Nanobody side chains against a phage head closure protein

How does a binder grip a surface on which charged and greasy side chains sit side by side? Covering a hydrophobic group is usually favorable, but covering a charge strips away water that a new partner must replace. That is the problem posed by our target, a phage head closure protein. None of the binders here has been made or assayed, and both their structures and their outcomes are computed.

The target sequence is: MMPREVISFQRAETVRSDSGQRVKKWEPVPVLTNIPAERRKRKVSNDVTLNAKEEFIDLSITFWVRYDESITDNLRIIYNGQIYRILDIDRKFHDNSCLITCVKVND

The starting nanobody is: QVQLQESGGGLVQPGGSLRLSCAASGFDFILWDMYWVRQAPEKGLEWVSTIEAFKGSTYYADSVKGRFTVSRDNAKNTLYLQMNSLKPEDAAQYYCAKESLGLQYAGPGYRGQGTQVTVSS

A model of the two together, with the target as the first chain:
């Protein structure tokens, strides 16, 4: 692996707002902070679960990182100060790695 | 420019049903969790239901669980709330709300104008 990028992950915690609403508060995941990553060309995955519209796949970025059991699809990624939502995690057991496909989001 | 427009409110008798709709525009609807919240006269906002982005997992306040069903049609950018077995305590102004990247949820820029639900005999 020849990583040229650095990414960090955040995990959602459910908290209550002042009005009592259950909302997500995103917190850093310490063991998944400043993770070396390589930006890869996207391969067509066997993503049979895509109820997501296929046009978001074209706007996505794929990162190659070392596998870590803490990496789950309910996390989000911070990359160059921008927030990305995880669309898919493709675990590669033969070299102990993951390909993570994500899409940038903005308020 | 988040735009949310609720509709489908009205007057029903106890035990009746209503289906609320929320038309969304100005953002990529499928990427965001969506909420239903409600406000009765002289009360604060009360969370009713959440439907998550993508997979569409649903969550409900205890007071409505089993009676209300939230759903989304991502092709039509529309959020729904099916309300069955309505009770007088369900009467409120109902708002749909979009997830925020910060903690600004159900604020003026993240919810619609609301639709009124009235339950009376």
């Amino acid at each position: 692996m020849m990583p040229r990028e650095v990414i960090s992950f955040q995990r959602a915690e459910t908290v209550r707002s002042d009005s009592g609403q259950r909302v997500k508060k995103w917190e850093p995941v310490p063991v998944l902070t400043n993770i070396p990553a390589e930006r890869r060309k996207r391969k067509v995955s066997n993503d049979v679960t895509l109820n997501a519209k296929e046009e978001f796949i074209d706007l996505s970025i794929t990162f190659w990182v070392r596998y870590d059991e803490s990496i789950t699809d309910n996390l989000r990624i911070i990359y160059n100060g921008q927030i990305y939502r995880i669309l898919d995690i493709d675990r590669k057991f033969h070299d102990n790695s993951c390909l993570i496909t994500c899409v940038k989001v903005n308020d | 420019q988040v735009q949310l427009q609720e509709s489908g409110g009205g007057l029903v008798q106890p035990g009746g049903s209503l289906r609320l709709s929320c038309a969304a525009s100005g953002f990529d609807f499928i990427l965001w969790d969506m909420y239903w919240v409600r406000q009765a006269p002289e009360k604060g906002l009360e969370w009713v239901s959440t439907i998550e982005a993508f997979k569409g997992s649903t969550y409900y306040a205890d007071s409505v669980k089993g009676r209300f069903t939230v759903s989304r049609d991502n092709a039509k950018n529309t959020l729904y709330l099916q309300m069955n077995s309505l009770k007088p305590e369900d009467a409120a102004q109902y708002y749909c709300a979009k997830e925020s990247l910060g903690l600004q949820y159900a604020g003026p820029g993240y919810r619609g104008q609301g639709t009124q639900v009235t339950v009376s005999s």

Numbering runs sequentially along each chain, not by an antibody scheme, and residues belong to the binder unless assigned to the target. We compare each variant with the parent, meaning the best design so far. The starting nanobody cannot be placed reliably on the target, so its contacts are unknown.

We begin with F54→P in CDR2 and L101→Y in CDR3, removing one aromatic ring and adding another. The variant is expected to be a weaker binder. Its placement is uncertain too, so contacts offer no explanation.

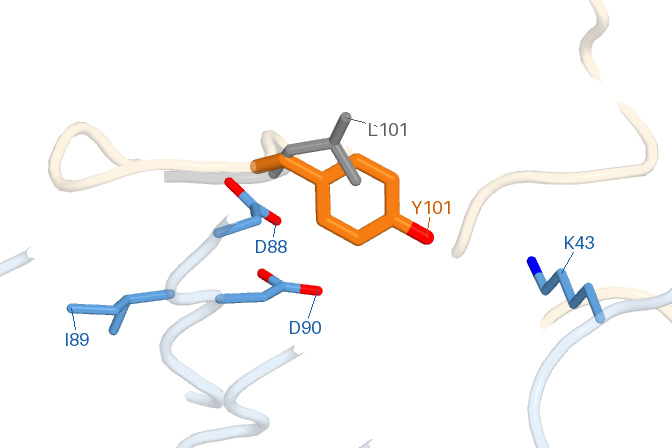
L101→Y near target K43, D88, I89 and D90, with the parent laid onto the variant's pose, the old side chain gray, the new one orange and target residues blue. Throughout, dashed lines are the polar contacts of just the one model drawn; the description keeps to bonds found in a majority of the models.

Next, E99→Y and Y110→R take an acid out of CDR3 and put a base in. The pair underperforms in silico. The loop becomes more positive, but without a settled pose we cannot say whether charge is responsible.

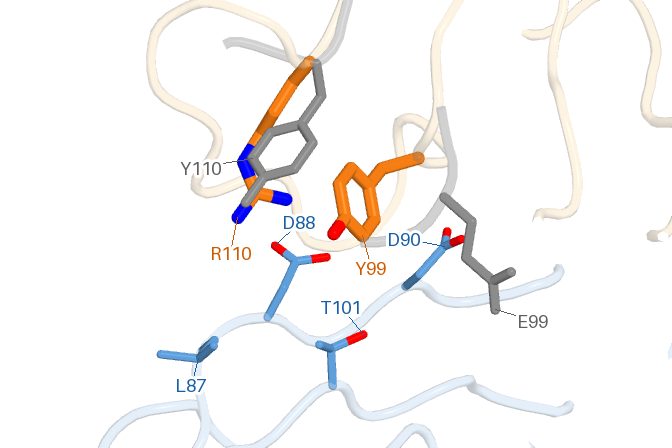
E99→Y and Y110→R near target L87, D88, D90 and T101, with the parent laid onto the variant's pose.

In CDR1, I30→Q exchanges a branched hydrocarbon for a polar amide. This is expected to hurt. The position may prefer a hydrophobic side chain, although the binding geometry remains unresolved.

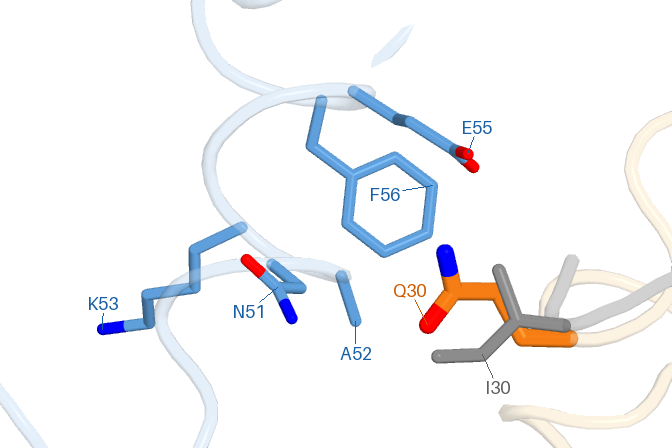
I30→Q near target A52, K53, E55 and F56.

Now I30→L changes that side chain's branching, while E52→R reverses a charge in CDR2. Together they are expected to reduce affinity. No dependable pose emerges, and either substitution could be responsible.

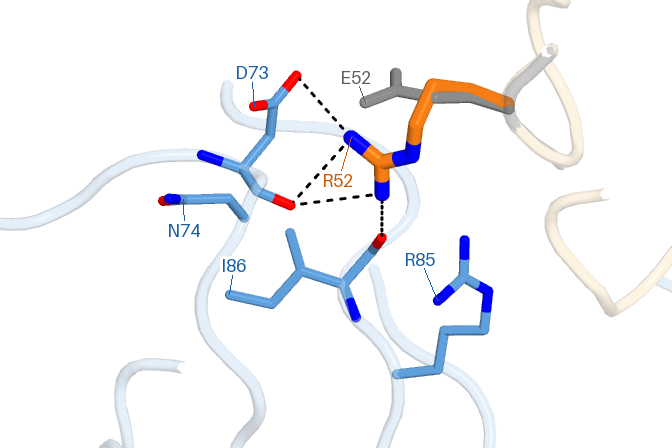
E52→R near target D73, N74, R85 and I86, with the parent laid onto the variant's pose.

I30→M supplies a flexible hydrophobic chain, and E99→N neutralizes an acid in CDR3. This variant also underperforms in silico, again with no trustworthy contacts to tell us why.

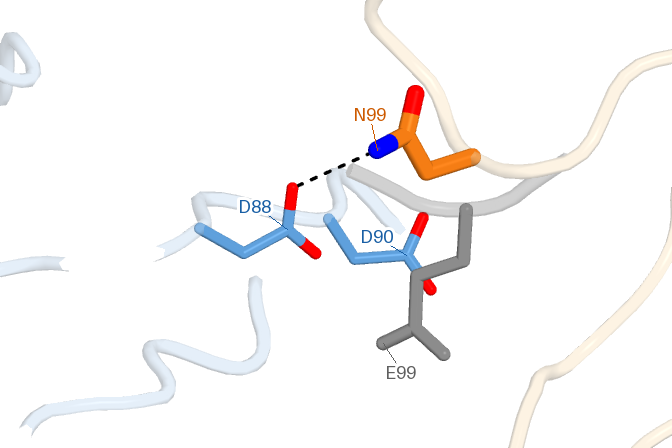
E99→N near target D88 and D90, with the parent laid onto the variant's pose.

D33→E keeps a negative charge in CDR1 and extends it by one methylene. The result is expected to be a weaker binder. Its pose is uncertain, but with charge unchanged, reach or flexibility presumably matters.

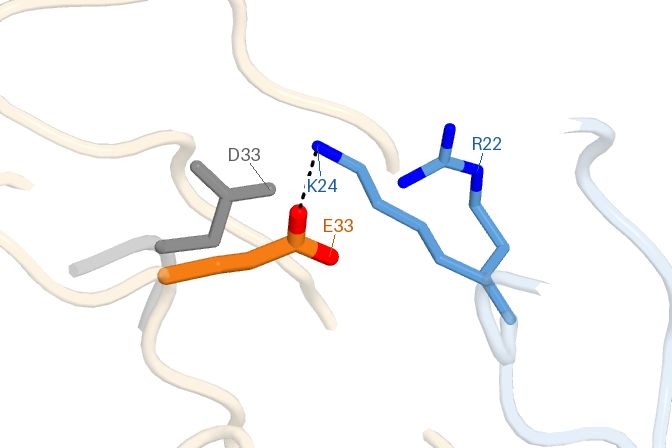
D33→E near target R22 and K24.

The same D33→E now accompanies F54→Y, which adds a hydroxyl to the CDR2 ring. The combination is expected to hurt and still has no clear placement. The starting nanobody remains the parent.

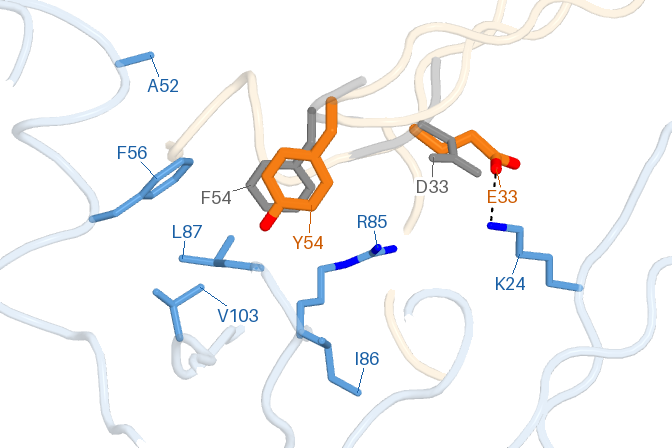
F54→Y and D33→E near target K24, F56, R85 and L87.

F54→W replaces that phenyl ring with a larger indole. The variant outperforms the parent in silico and is carried forward. We now have a credible pose, in which W54 lies against target K53, F56, I57 and L87. Its backbone hydrogen-bonds to target K53, and its side chain to the backbone of target L87. Tryptophan probably suits this spot because it combines a broad nonpolar face with an NH donor, which phenylalanine lacks.

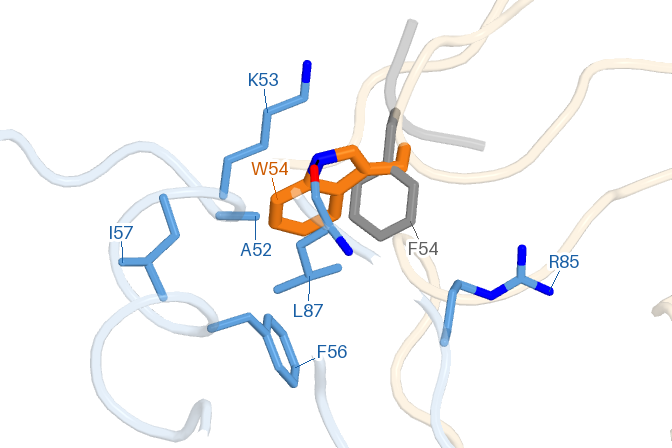
F54→W among target K53, F56, I57 and L87.

Consider W32→H with G102→S. In the parent, W32 in CDR1 rests on target V105 and N106, and G102 in CDR3 grazes target D107. This variant is expected to be a much stronger binder and becomes the parent. H32 only brushes the same neighbors, while the S102 backbone hydrogen-bonds to target R76. Elsewhere, D33 gains a salt bridge to target R85, and the backbones of L45 and L103 bond to target Q21 and Q10, respectively. Such scattered gains suggest that the nanobody seats differently, though neither substitution can take the credit alone.

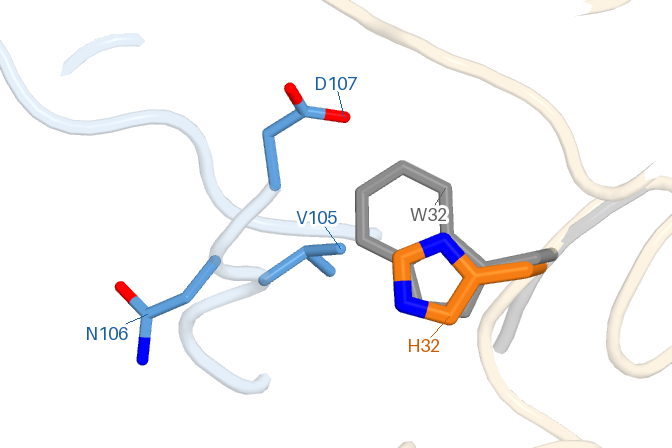
W32→H beside target V105, N106 and D107.

W54→F restores phenylalanine where the indole touches target K53, F56, I57 and L87. This is expected to reduce affinity sharply. F54 contacts target R85 and L87 but makes neither hydrogen bond, and L45 loses its bond to target Q21. The indole's size and donor both seem to matter.

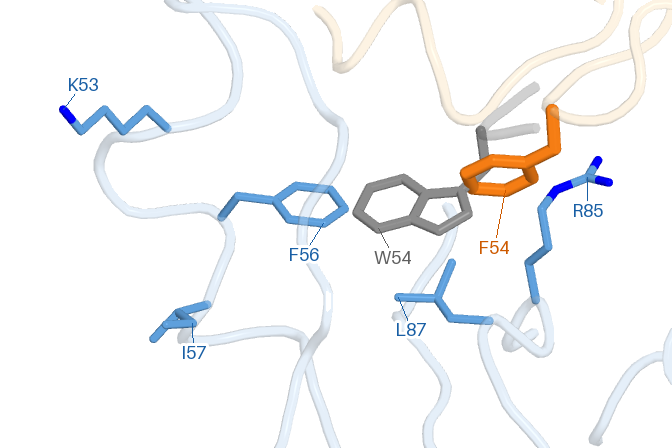
W54→F among target K53, F56, I57, R85 and L87.

Here W54→F is paired with I30→F. The parent's I30 touches target A52, K53 and F56, sharing the latter two with W54. The variant underperforms badly in silico. F30 keeps only target F56, and F54 again sits against target R85 and L87. Extra bulk in CDR1 apparently cannot replace the indole.

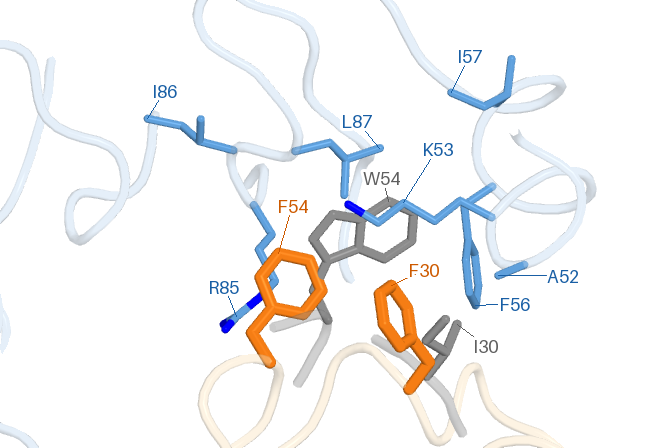
W54→F and I30→F near target A52, K53, F56, R85 and L87.

In CDR3, P108→S replaces a proline that only skims target Q21, R22 and V23. The substitution is expected to hurt. S108 finds no lasting contact, and the backbone hydrogen bonds of L45, S102 and L103 disappear, while L31 and L101 settle against target V105 and N106, respectively. Proline may matter by restraining the loop.

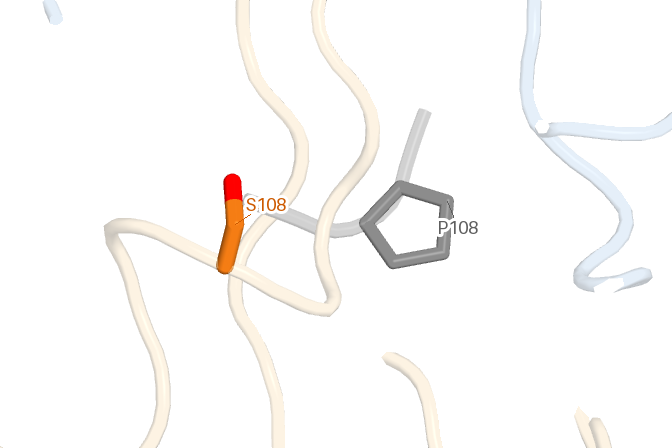
P108→S, with the parent laid onto the variant's pose and no target residue near enough to draw.

E99→S with P108→D removes the acid paired with target R85 and places one at the proline beside target Q21, R22 and V23. This is expected to be a far weaker binder, and it no longer has a reliable pose. Losing a salt bridge and a loop restraint together is a plausible cause.

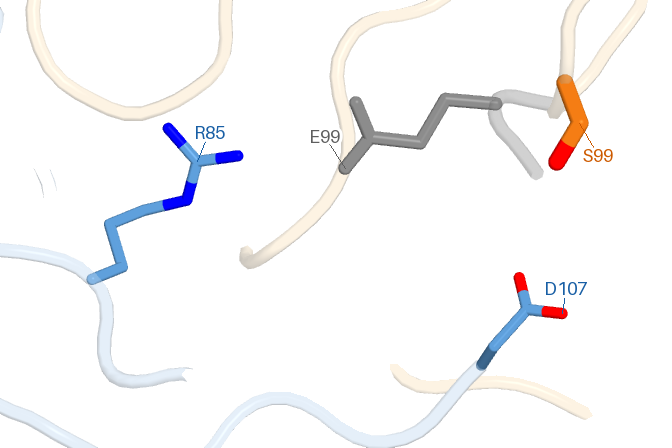
E99→S near target R85 and D107, with the variant laid onto the parent's pose.

Next come H32→L and A106→L. H32 lightly touches target V105 and N106, and A106 pairs backbone to backbone with target K24. The substitutions are expected to hurt considerably. L32 grazes target R85 and N106, L106 holds no steady contact, and the bonds from L45, S102 and L103 are lost. Leucine at 106 may be too bulky for close backbone pairing, although position 32 could contribute.

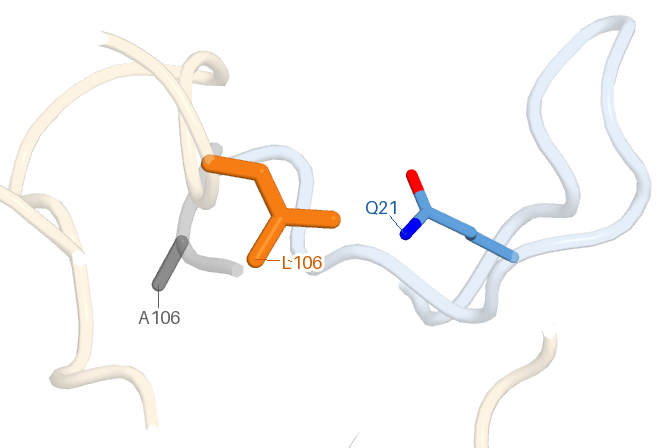
A106→L near target Q21, with the parent laid onto the variant's pose.

L101→Y and Q104→D both alter CDR3. L101 lies against target I83 and D107, bonding to the latter through its backbone, and Q104 pairs its backbone with that of target W26. The variant underperforms by a wide margin in silico, and its placement becomes uncertain. The ring may crowd its neighbors, or aspartate may disfavor the extended backbone that pairing needs.

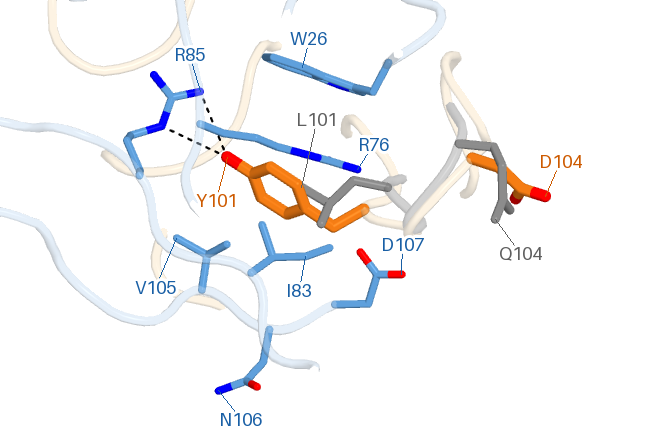
L101→Y and Q104→D near target W26, R76, I83 and D107.

S100→L and P108→M put larger hydrophobic groups at two light contacts, with target D107 and with target Q21 through V23. They are expected to reduce affinity. L100 still hardly reaches target D107, while M108 leans on target Q21. That added contact may not repay the loss of proline's rigidity or serine's hydroxyl.

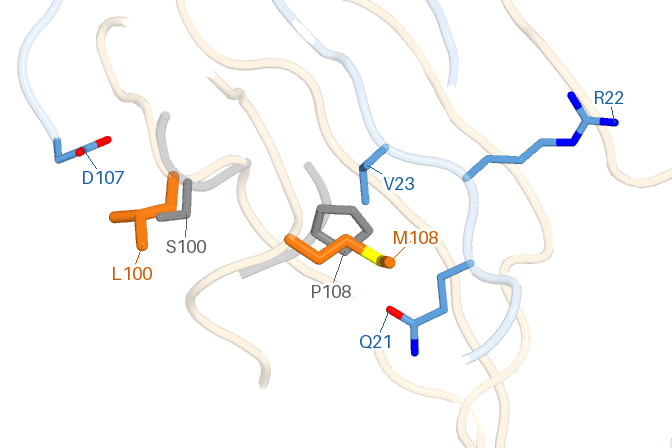
P108→M and S100→L near target Q21, R22, V23 and D107.

G107→A adds a methyl group where CDR3 brushes target R22 and V23. The variant is expected to be a weaker binder. A107 makes no persistent contact, and although Y105 now meets target V23, the bonds from L45, S102 and L103 vanish. The resemblance to P108→S suggests that glycine also helps shape the loop.

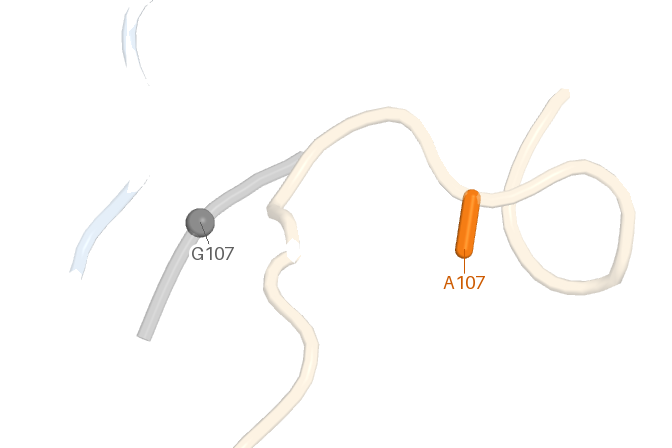
G107→A, with the parent laid onto the variant's pose and no target residue near enough to draw.

D28→S and W54→Y change two residues that touch target F56, with W54 also reaching target K53, I57 and L87. The pair is expected to reduce affinity greatly. S28 has no stable partner, and Y54 retains only packing against target L87. Tyrosine's hydroxyl apparently cannot stand in for the indole NH, though the loss of D28 may add to the cost.

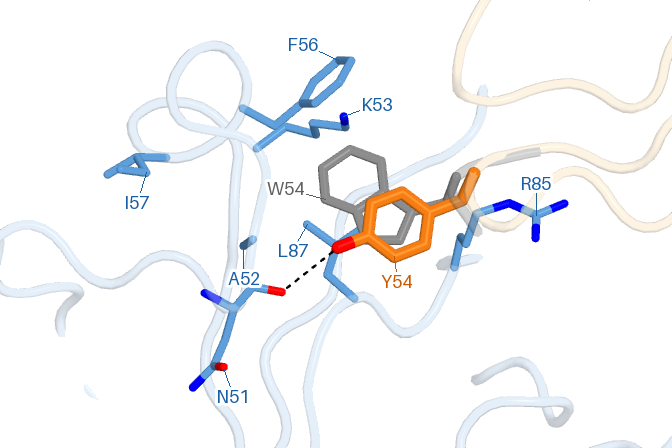
W54→Y among target K53, F56, I57, R85 and L87.

A53→G removes a CDR2 methyl group resting on target R85, and A106→S adds a hydroxyl where CDR3 pairs with the backbone of target K24. Together they are expected to enhance affinity, and both are kept. S106 preserves the pairing and adds a hydrogen bond to target W26. G53 only grazes target R85, while I30 leaves target A52 and K98 loses a salt bridge to target D107. The new bond may outweigh these losses, but neither substitution is tried alone.

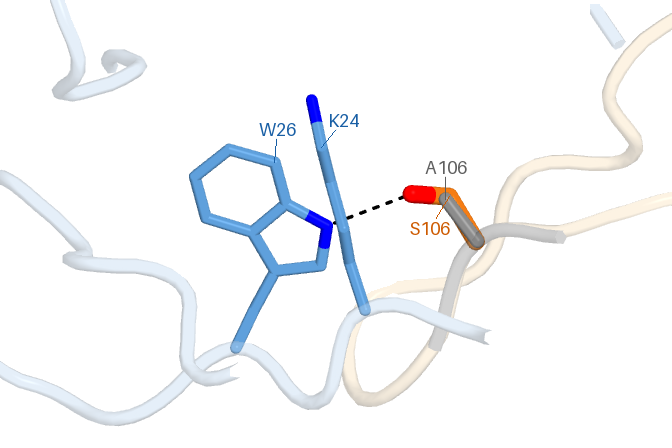
A106→S beside target K24 and W26.

This variant is the best overall. It carries W32→H, A53→G, F54→W, G102→S and A106→S, has a confidently modelled interface, and is expected to be a much stronger binder than the start.

Its sequence is: QVQLQESGGGLVQPGGSLRLSCAASGFDFILHDMYWVRQAPEKGLEWVSTIEGWKGSTYYADSVKGRFTVSRDNAKNTLYLQMNSLKPEDAAQYYCAKESLSLQYSGPGYRGQGTQVTVSS

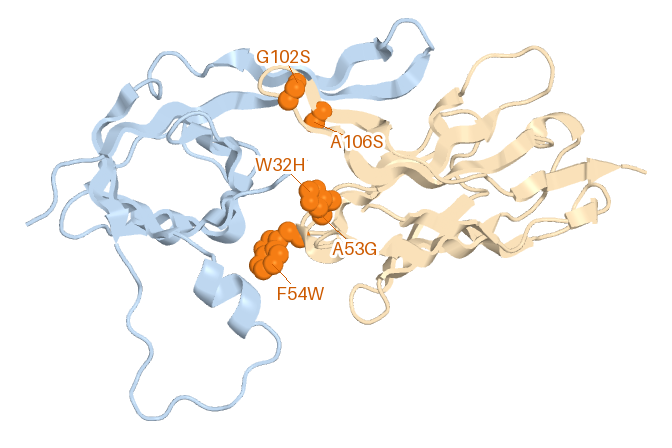
The whole final complex, with the target pale blue, the binder pale orange and side chains that differ from the start as orange spheres.

So what does this target want? The predictions favor tryptophan at 54, which in the final complex lies against target L87 and hydrogen-bonds to its backbone. They favor hydrophobic side chains nearby, with I30 and L31 covering target F56, and in CDR3, with L101 on target V105 and L103 on target I78 and I83. Complementary charges accompany this packing: D33 and E99 pair with target R85, D33 and E52 with target K24, and K55 with target D73.

Much of the remaining grip comes from the CDR3 backbone, where positions 101 through 104 and 106 bond to target D107, R76, Q10, W26 and K24. Here the predictions favor a small residue at 106, glycine at 107 and proline at 108. They also favor H32 with S102, and G53 with S106, each as a pair. They disfavor smaller rings at 54, and combinations that remove the acid at 99 or add bulk at 101 or 106. Finally, they argue against treating a lightly touching residue as free to change, because it may hold the loop in the shape that its neighbors need.